The surface this binder covers runs from a pair of phenylalanines, across a patch of mixed charged and nonpolar side chains, to the loops near the target's C terminus. The target is a cob(I)alamin adenosyltransferase from Oscillospiraceae, and the binder is a 68-residue minibinder with four helices. All structures and outcomes here are predicted by a model, and none has been measured.

Target sequence: MEKAKVHIYCGDGKGKTTAAIGLSVRSCGRGWPVVLSQFLKGSTSGELNVLRTLPDYHYIPAPTTTCKFIFQMTEQEKADYGRQVRRHFADTVEAVEKYHAKLLVLDEVLDAVAMGMLSDEELADFLRNRPADLEVVMTGRAPTPCTDPLADYITRMQKVRHPFDKGLNARQGVEF

Starting binder: LREFGDRFEREMLEAGGESLSQAEIRQHAQYIKAFPNELEAYVFLKQLAGRVDDAHRRVVLRHIDYLQ

Here is the predicted structure of the unmutated complex.
């Protein structure tokens, strides 16, 4: 049996998370157990209201950060936060095993690595040793050095135009 | 990030929120301008979105959408 594939959705354009979630819905529609694990905390987003009603769809929200902005953290505080992110990743791996997931979405995991909160090598080791039938999608602004060579698909979302200059506010139902 | 931070400051001052003072808004705009790359600004803004009222949050979310 051919090993399931690794996908990276990256770039500076809108659509990375949306595409990953869209794929997860396709997989869920075929009866696949799905795990969605987020690595950067964000505002509540409307798709979660639907995703939590889907059969065998398992959402793991991003770890809670401290009250400090990351750039203001001491080395010890960054180490403590890094331990929380690594625990979150371990919990994600445990969920994959518990639910026999066939698709894992690691939303913004590449950005967590780039910020130094998760080891590039540890993420790459997981990919190399993952269950043979586990499809993986990772999102973030760029591939990481250790994960890039492991990806079977790399899709770069390039921002060509955005209404930011026209003062368009974030809209419920579209941006969140 | 200089122009981005200037726009952030202006829009936050105009938003009418109460969660950040004018001095705090200017300070946060200076943080944005000083980041070495867009990823760090993006992460900062995502953290900020959880700490502000709805009026300020709408501006923050708009800037997040642009950077993501």

Binder helices 2 and 3 cover the target's F69 and F71, and helix 3 also reaches E108, M115 and R141. Helices 1 and 4 meet around target F164. Every change is made in the binder, and each trial is compared with the current lead, initially the starting design.

## Trial 1: positions 47 and 65

What happens with Q to M at position 47 and D to K at position 65? The pair is predicted to diminish binding sharply. Methionine cannot keep the glutamine's hydrogen bonds to the backbone of target K68 and I70. Lysine gives up the aspartate's salt bridge to target K14 and its hydrogen bond to H162. Either loss could be responsible, and neither change is kept.

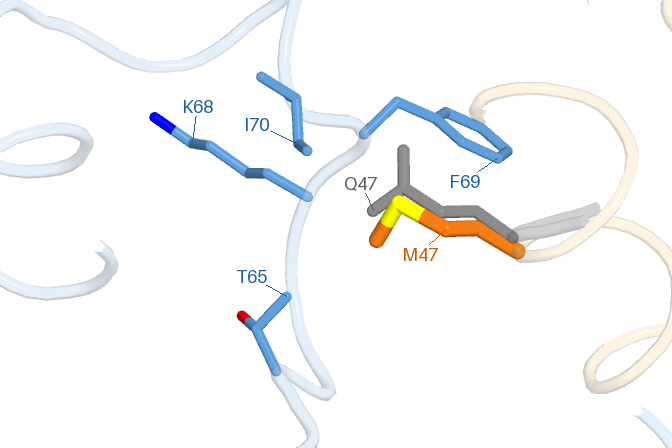
Q to M at position 47 beside target K68, F69 and I70, with the old side chain gray, the new one orange and target residues blue. In every panel, a dashed line is a polar contact in that particular model; only those that persist from model to model count as bonds in the text.

## Trial 2: positions 11 and 62

How about E to R at position 11 with R to M at position 62? The modelled interface improves, and this becomes the current lead. Position 11, previously without a lasting contact, now lies against target F164 and G167 and hydrogen-bonds to the F164 backbone. Methionine trades the old arginine's backbone hydrogen bonds for a place among target H162, L168, N169, A170 and E175. A flexible, uncharged chain may suit that niche, though either change could supply the gain.

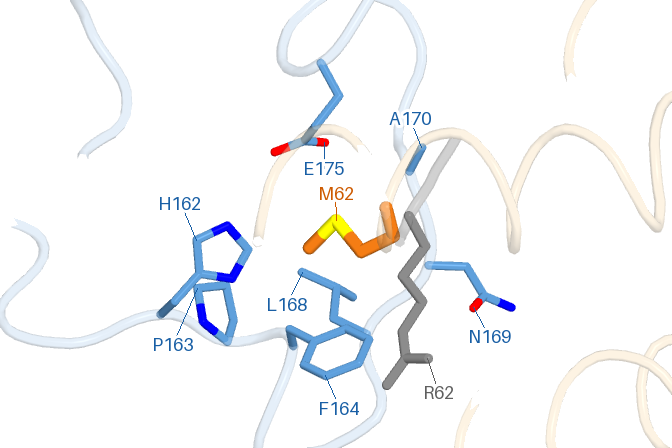
R to M at position 62 among target H162, L168, N169, A170 and E175.

## Trial 3: positions 35 and 58

What follows from F to M at position 35 and R to L at position 58? Predicted binding is about the same, so the current lead stands. Methionine still touches target F71. Leucine loses a side-chain hydrogen bond to target A170 but keeps the bond between backbones and adds contact with F176, plausibly an even trade.

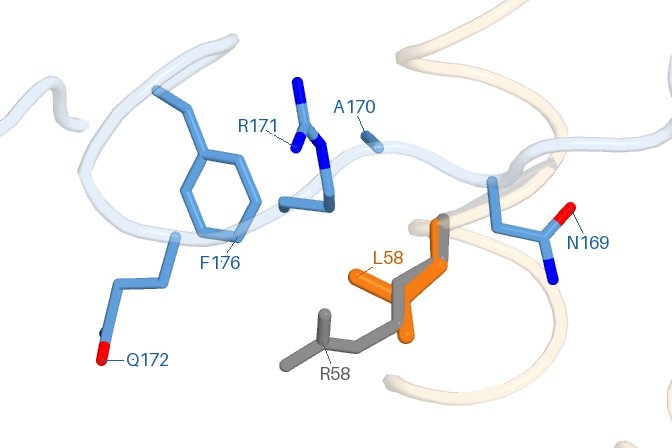
R to L at position 58 near target A170 and F176.

## Trial 4: positions 11, 61 and 65

Where do R to A at position 11, L to E at position 61 and D to S at position 65 take the design? It comes out behind in the prediction and is dropped. Alanine cannot reach target F164 or G167, and serine keeps the hydrogen bond to target H162 but lacks the charge to pair with K14. Glutamate's new hydrogen bond to target S43 apparently does not compensate.

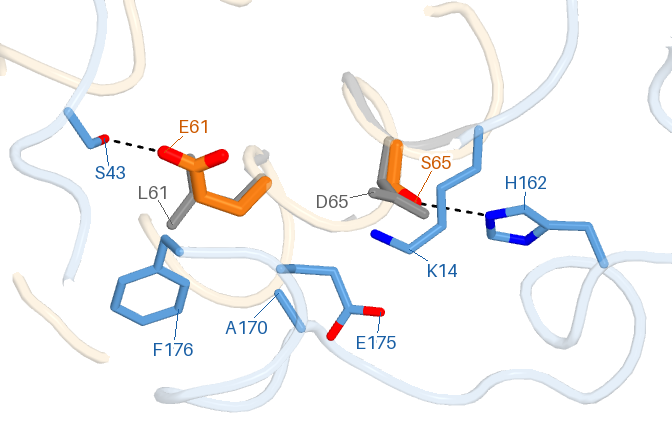
D to S at position 65 and L to E at position 61, with target K14, S43, H162 and F176.

## Trial 5: positions 7, 61 and 62

And R to M at position 7, L to E at position 61 and M to R at position 62? This set is computed to be unfavorable and is not kept. Position 7 loses a salt bridge to target D165, while glutamate exchanges contact with target A170 for the bond to S43. Arginine pairs with target E175 but also nears the positive R171, which may offset that attraction.

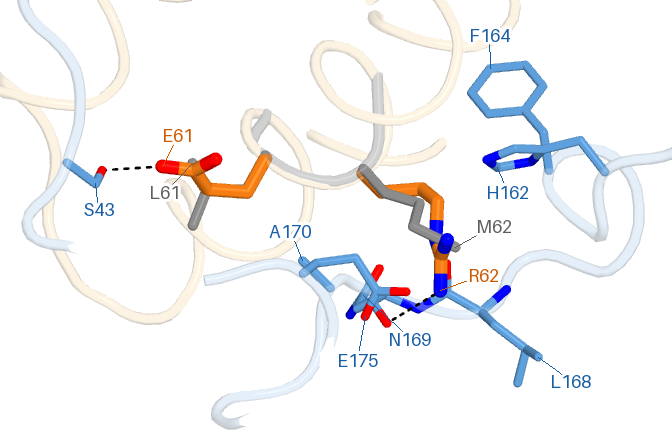
M to R at position 62 and L to E at position 61, with target S43, L168, N169 and E175.

## Trial 6: positions 44 and 66

What do F to L at position 44 and Y to D at position 66 do? They are expected to reduce affinity greatly, and both are discarded. Leucine still meets target F69 and F71, although with a smaller side chain. Aspartate gains a salt bridge to target K159 but loses H162, and binder R11 lets go of target F164. A charge may be a poor substitute for nonpolar cover here.

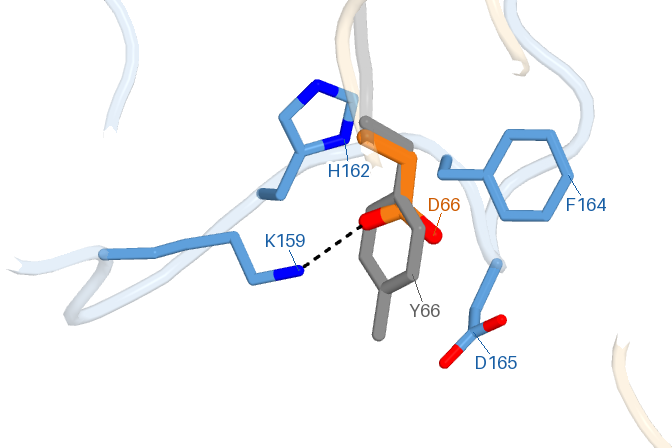
Y to D at position 66 beside target K159, H162 and F164.

## Trial 7: positions 38, 48 and 66

How does the binder fare with E to F at position 38, L to F at position 48 and Y to F at position 66? The modelled interface deteriorates, leaving the current lead in place. The rings at 48 and 66 keep their predecessors' partners, but the one at 38 only grazes target R141, where glutamate makes a salt bridge. That loss is a likely contributor, though binder R11 also parts from target F164.

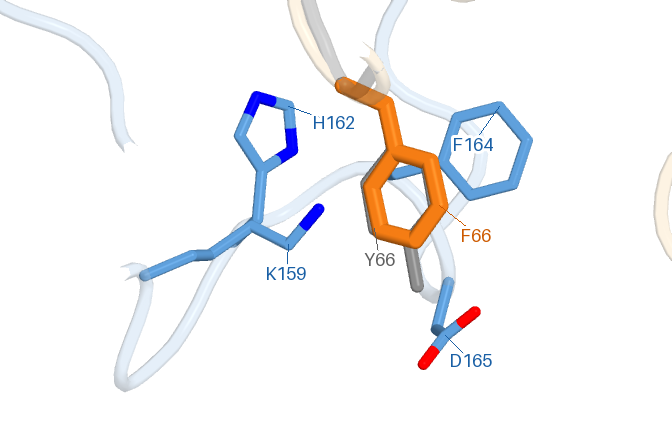
Y to F at position 66 beside target K159, H162 and F164.

## Trial 8: positions 11 and 62

What comes of R to A at position 11 with M to R at position 62? Together they are predicted to diminish binding and are set aside. Alanine leaves target F164 and G167. Arginine at 62 picks up both but abandons methionine's contacts with target H162, A170 and E175. One arginine seemingly cannot do the work of two side chains.

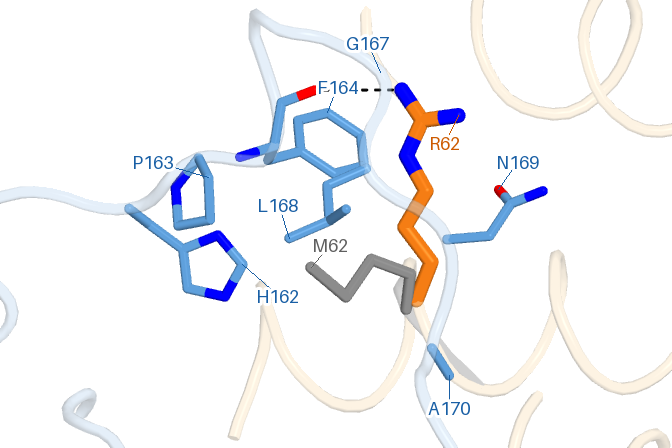
M to R at position 62 among target F164, G167, L168 and N169.

## Trial 9: positions 31, 61 and 64

What about Y to W at position 31, L to A at position 61 and I to V at position 64? These are expected to enhance affinity, and all three enter the current lead. Tryptophan gives up tyrosine's hydrogen bond to target Q72 but covers F69 as well as F71. Alanine retains only a trace of contact with target A170 and F176, and position 64 stays off the interface. The broader ring is a plausible cause, although it is not tested alone.

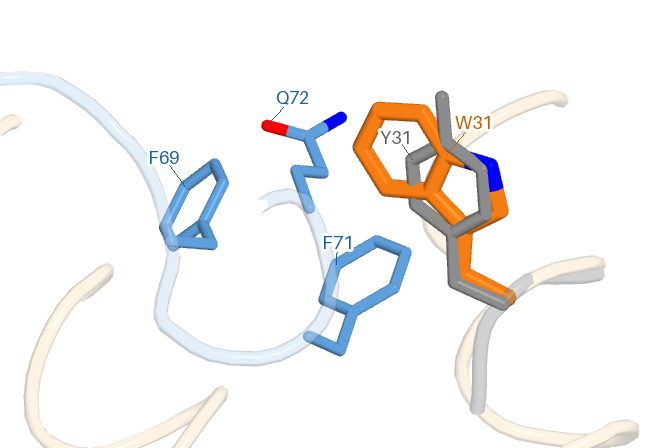
Y to W at position 31 beside target F69, F71 and Q72.

## Trial 10: positions 31, 59 and 67

Which way do W to L at position 31, V to H at position 59 and L to W at position 67 move things? The design comes out far behind in the prediction and is dropped. Leucine reaches target F71 but not F69. Histidine adds a hydrogen bond to target N169, while tryptophan at 67 merely preserves a backbone bond to R141. Binder Q68 also loses its hold on target K14 and R141, so the damage may lie in several places.

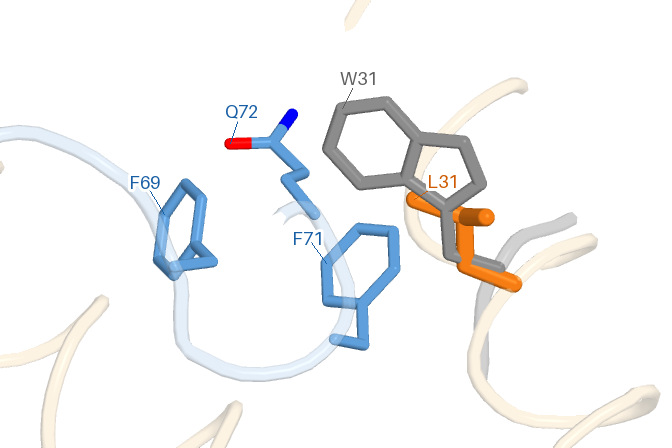
W to L at position 31 beside target F69 and F71.

## Trial 11: positions 31, 51 and 65

What results from W to V at position 31, R to I at position 51 and D to E at position 65? The combination is computed to be strongly unfavorable, and none of it is kept. Valine loses target F69, and isoleucine hardly reaches that ring while forfeiting the hydrogen bond to the target's C67 backbone. Glutamate preserves the salt bridge to target K14 but not the bond to H162, suggesting that length matters alongside charge.

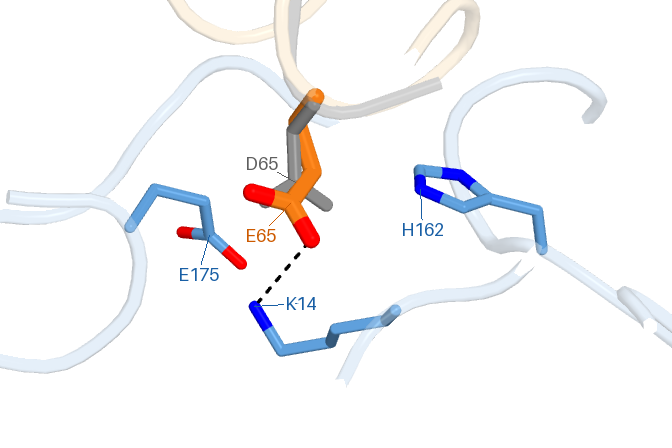
D to E at position 65 with target K14, H162 and E175.

## Trial 12: positions 4, 18 and 66

How do F to A at position 4, E to S at position 18 and Y to L at position 66 turn out? They are predicted to boost binding and pass into the current lead. Alanine loses contact with target F164, position 18 remains away from the target, and leucine keeps tyrosine's contacts with target K159, H162 and F164. Binder R10 gains a salt bridge to target D165, and binder R11 a hydrogen bond to the target's G167 backbone. Helix 1 may settle differently, but the changed residues' own contacts do not explain the gain.

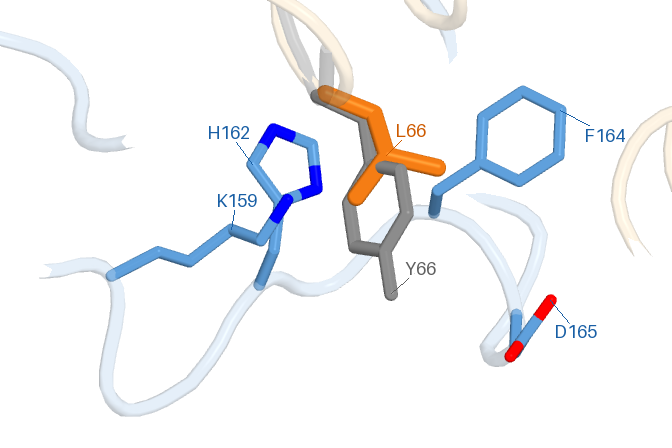
Y to L at position 66 beside target K159, H162 and F164.

## Trial 13: positions 11, 31 and 62

What is the effect of R to A at position 11, W to D at position 31 and M to Q at position 62? The modelled interface deteriorates severely, so the current lead stays. Alanine loses target F164, G167 and N169. Aspartate loses target F69 and puts a charge against F71. Glutamine bonds to the target's L168 backbone but sheds H162, P163, F164 and E175. All three may contribute.

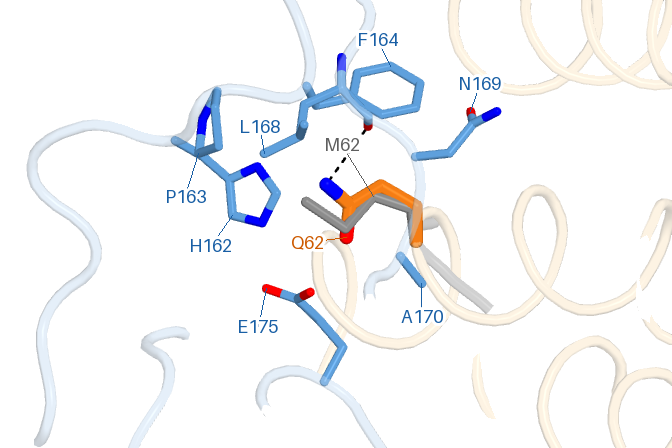
M to Q at position 62 among target H162, F164, L168 and E175.

## Trial 14: positions 35 and 51

And F to Y at position 35 with R to P at position 51? This pair is expected to reduce affinity steeply and is discarded. Tyrosine keeps the contact with target F71, whereas proline loses both F69 and the bond to the C67 backbone. Proline also lacks a backbone amide hydrogen and may disturb helix 3, making it the likelier cause.

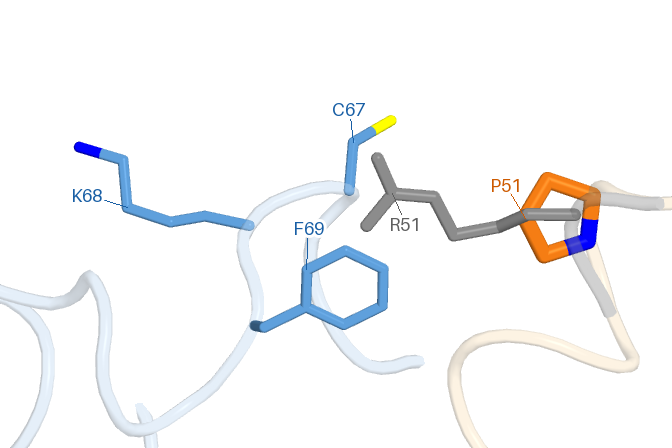
R to P at position 51 near target C67, K68 and F69.

## Trial 15: positions 31, 54 and 62

What if W to D at position 31 and M to Q at position 62 come with D to E at position 54? The design falls far behind in the prediction and is not kept. Position 31 again loses target F69, glutamine loses target P163, F164 and E175, and glutamate only brushes target F176. Binder R11 is present this time, so keeping it is not enough to rescue the design.

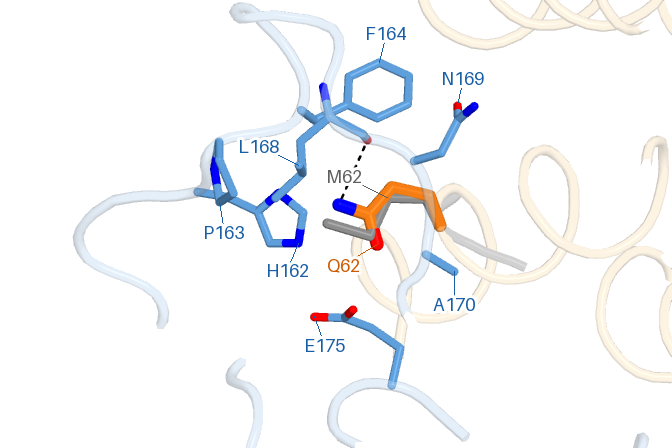
M to Q at position 62 among target H162, L168, N169 and A170.

## Trial 16: positions 40 and 62

What do E to F at position 40 and M to I at position 62 bring? They are computed to be unfavorable, and neither is adopted. Phenylalanine touches target M115 as glutamate does, and isoleucine keeps all of methionine's partners except target P163. Branching may fit the niche less well, but such similar contacts leave the cause uncertain.

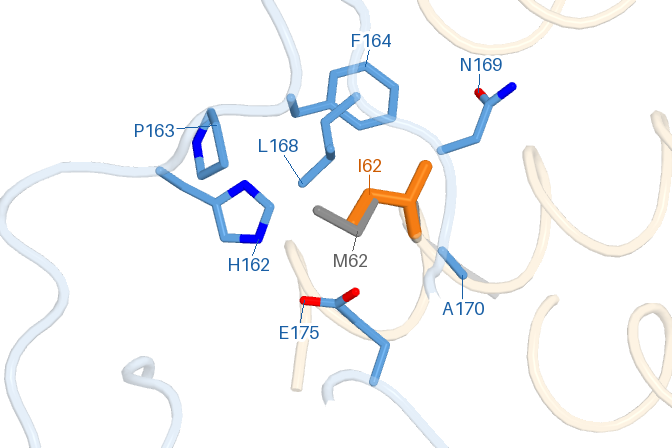
M to I at position 62 among target H162, P163, F164 and L168.

## What the target asks of a binder

The best design is the one from trial 12, which also carries the changes from trials 2 and 9. It comes out far ahead of the start in the prediction, and its interface is modelled with confidence.

Final binder: LREAGDRFERRMLEAGGSSLSQAEIRQHAQWIKAFPNELEAYVFLKQLAGRVDDAHRRVVAMHVDLLQ

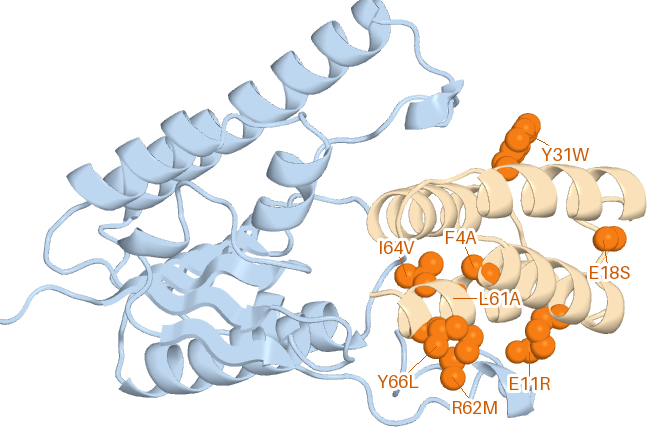
The whole final complex, with the target pale blue, the binder pale orange and side chains that differ from the start as orange spheres.

Around target F69 and F71, the predictions favor broad nonpolar cover bordered by hydrogen bonds to the target's backbone. Binder W31 and F44 span both rings, while binder Q47 and R51 supply the bonds. Around target H162 and F164, they favor flexible methionine at position 62, an uncharged, largely nonpolar residue such as leucine at 66, and arginines at 7, 10 and 11 to reach target D165 and the nearby backbone.

The favored designs also keep binder D65 paired with target K14, binder E38 with target R141, and binder K46 with target E108. Binder L39 and V43 cover target M115, though they, like K46, are never varied.

The predictions disfavor designs with a smaller aliphatic or acidic residue at 31, isoleucine or proline at 51, alanine at 11, glutamate at 61 or aspartate at 66, as well as every tested replacement of M62 or D65. Because the changes always come in groups, these preferences are inferences. Across them, a new salt bridge or hydrogen bond is no guarantee of better predicted binding when existing contacts are lost along the way.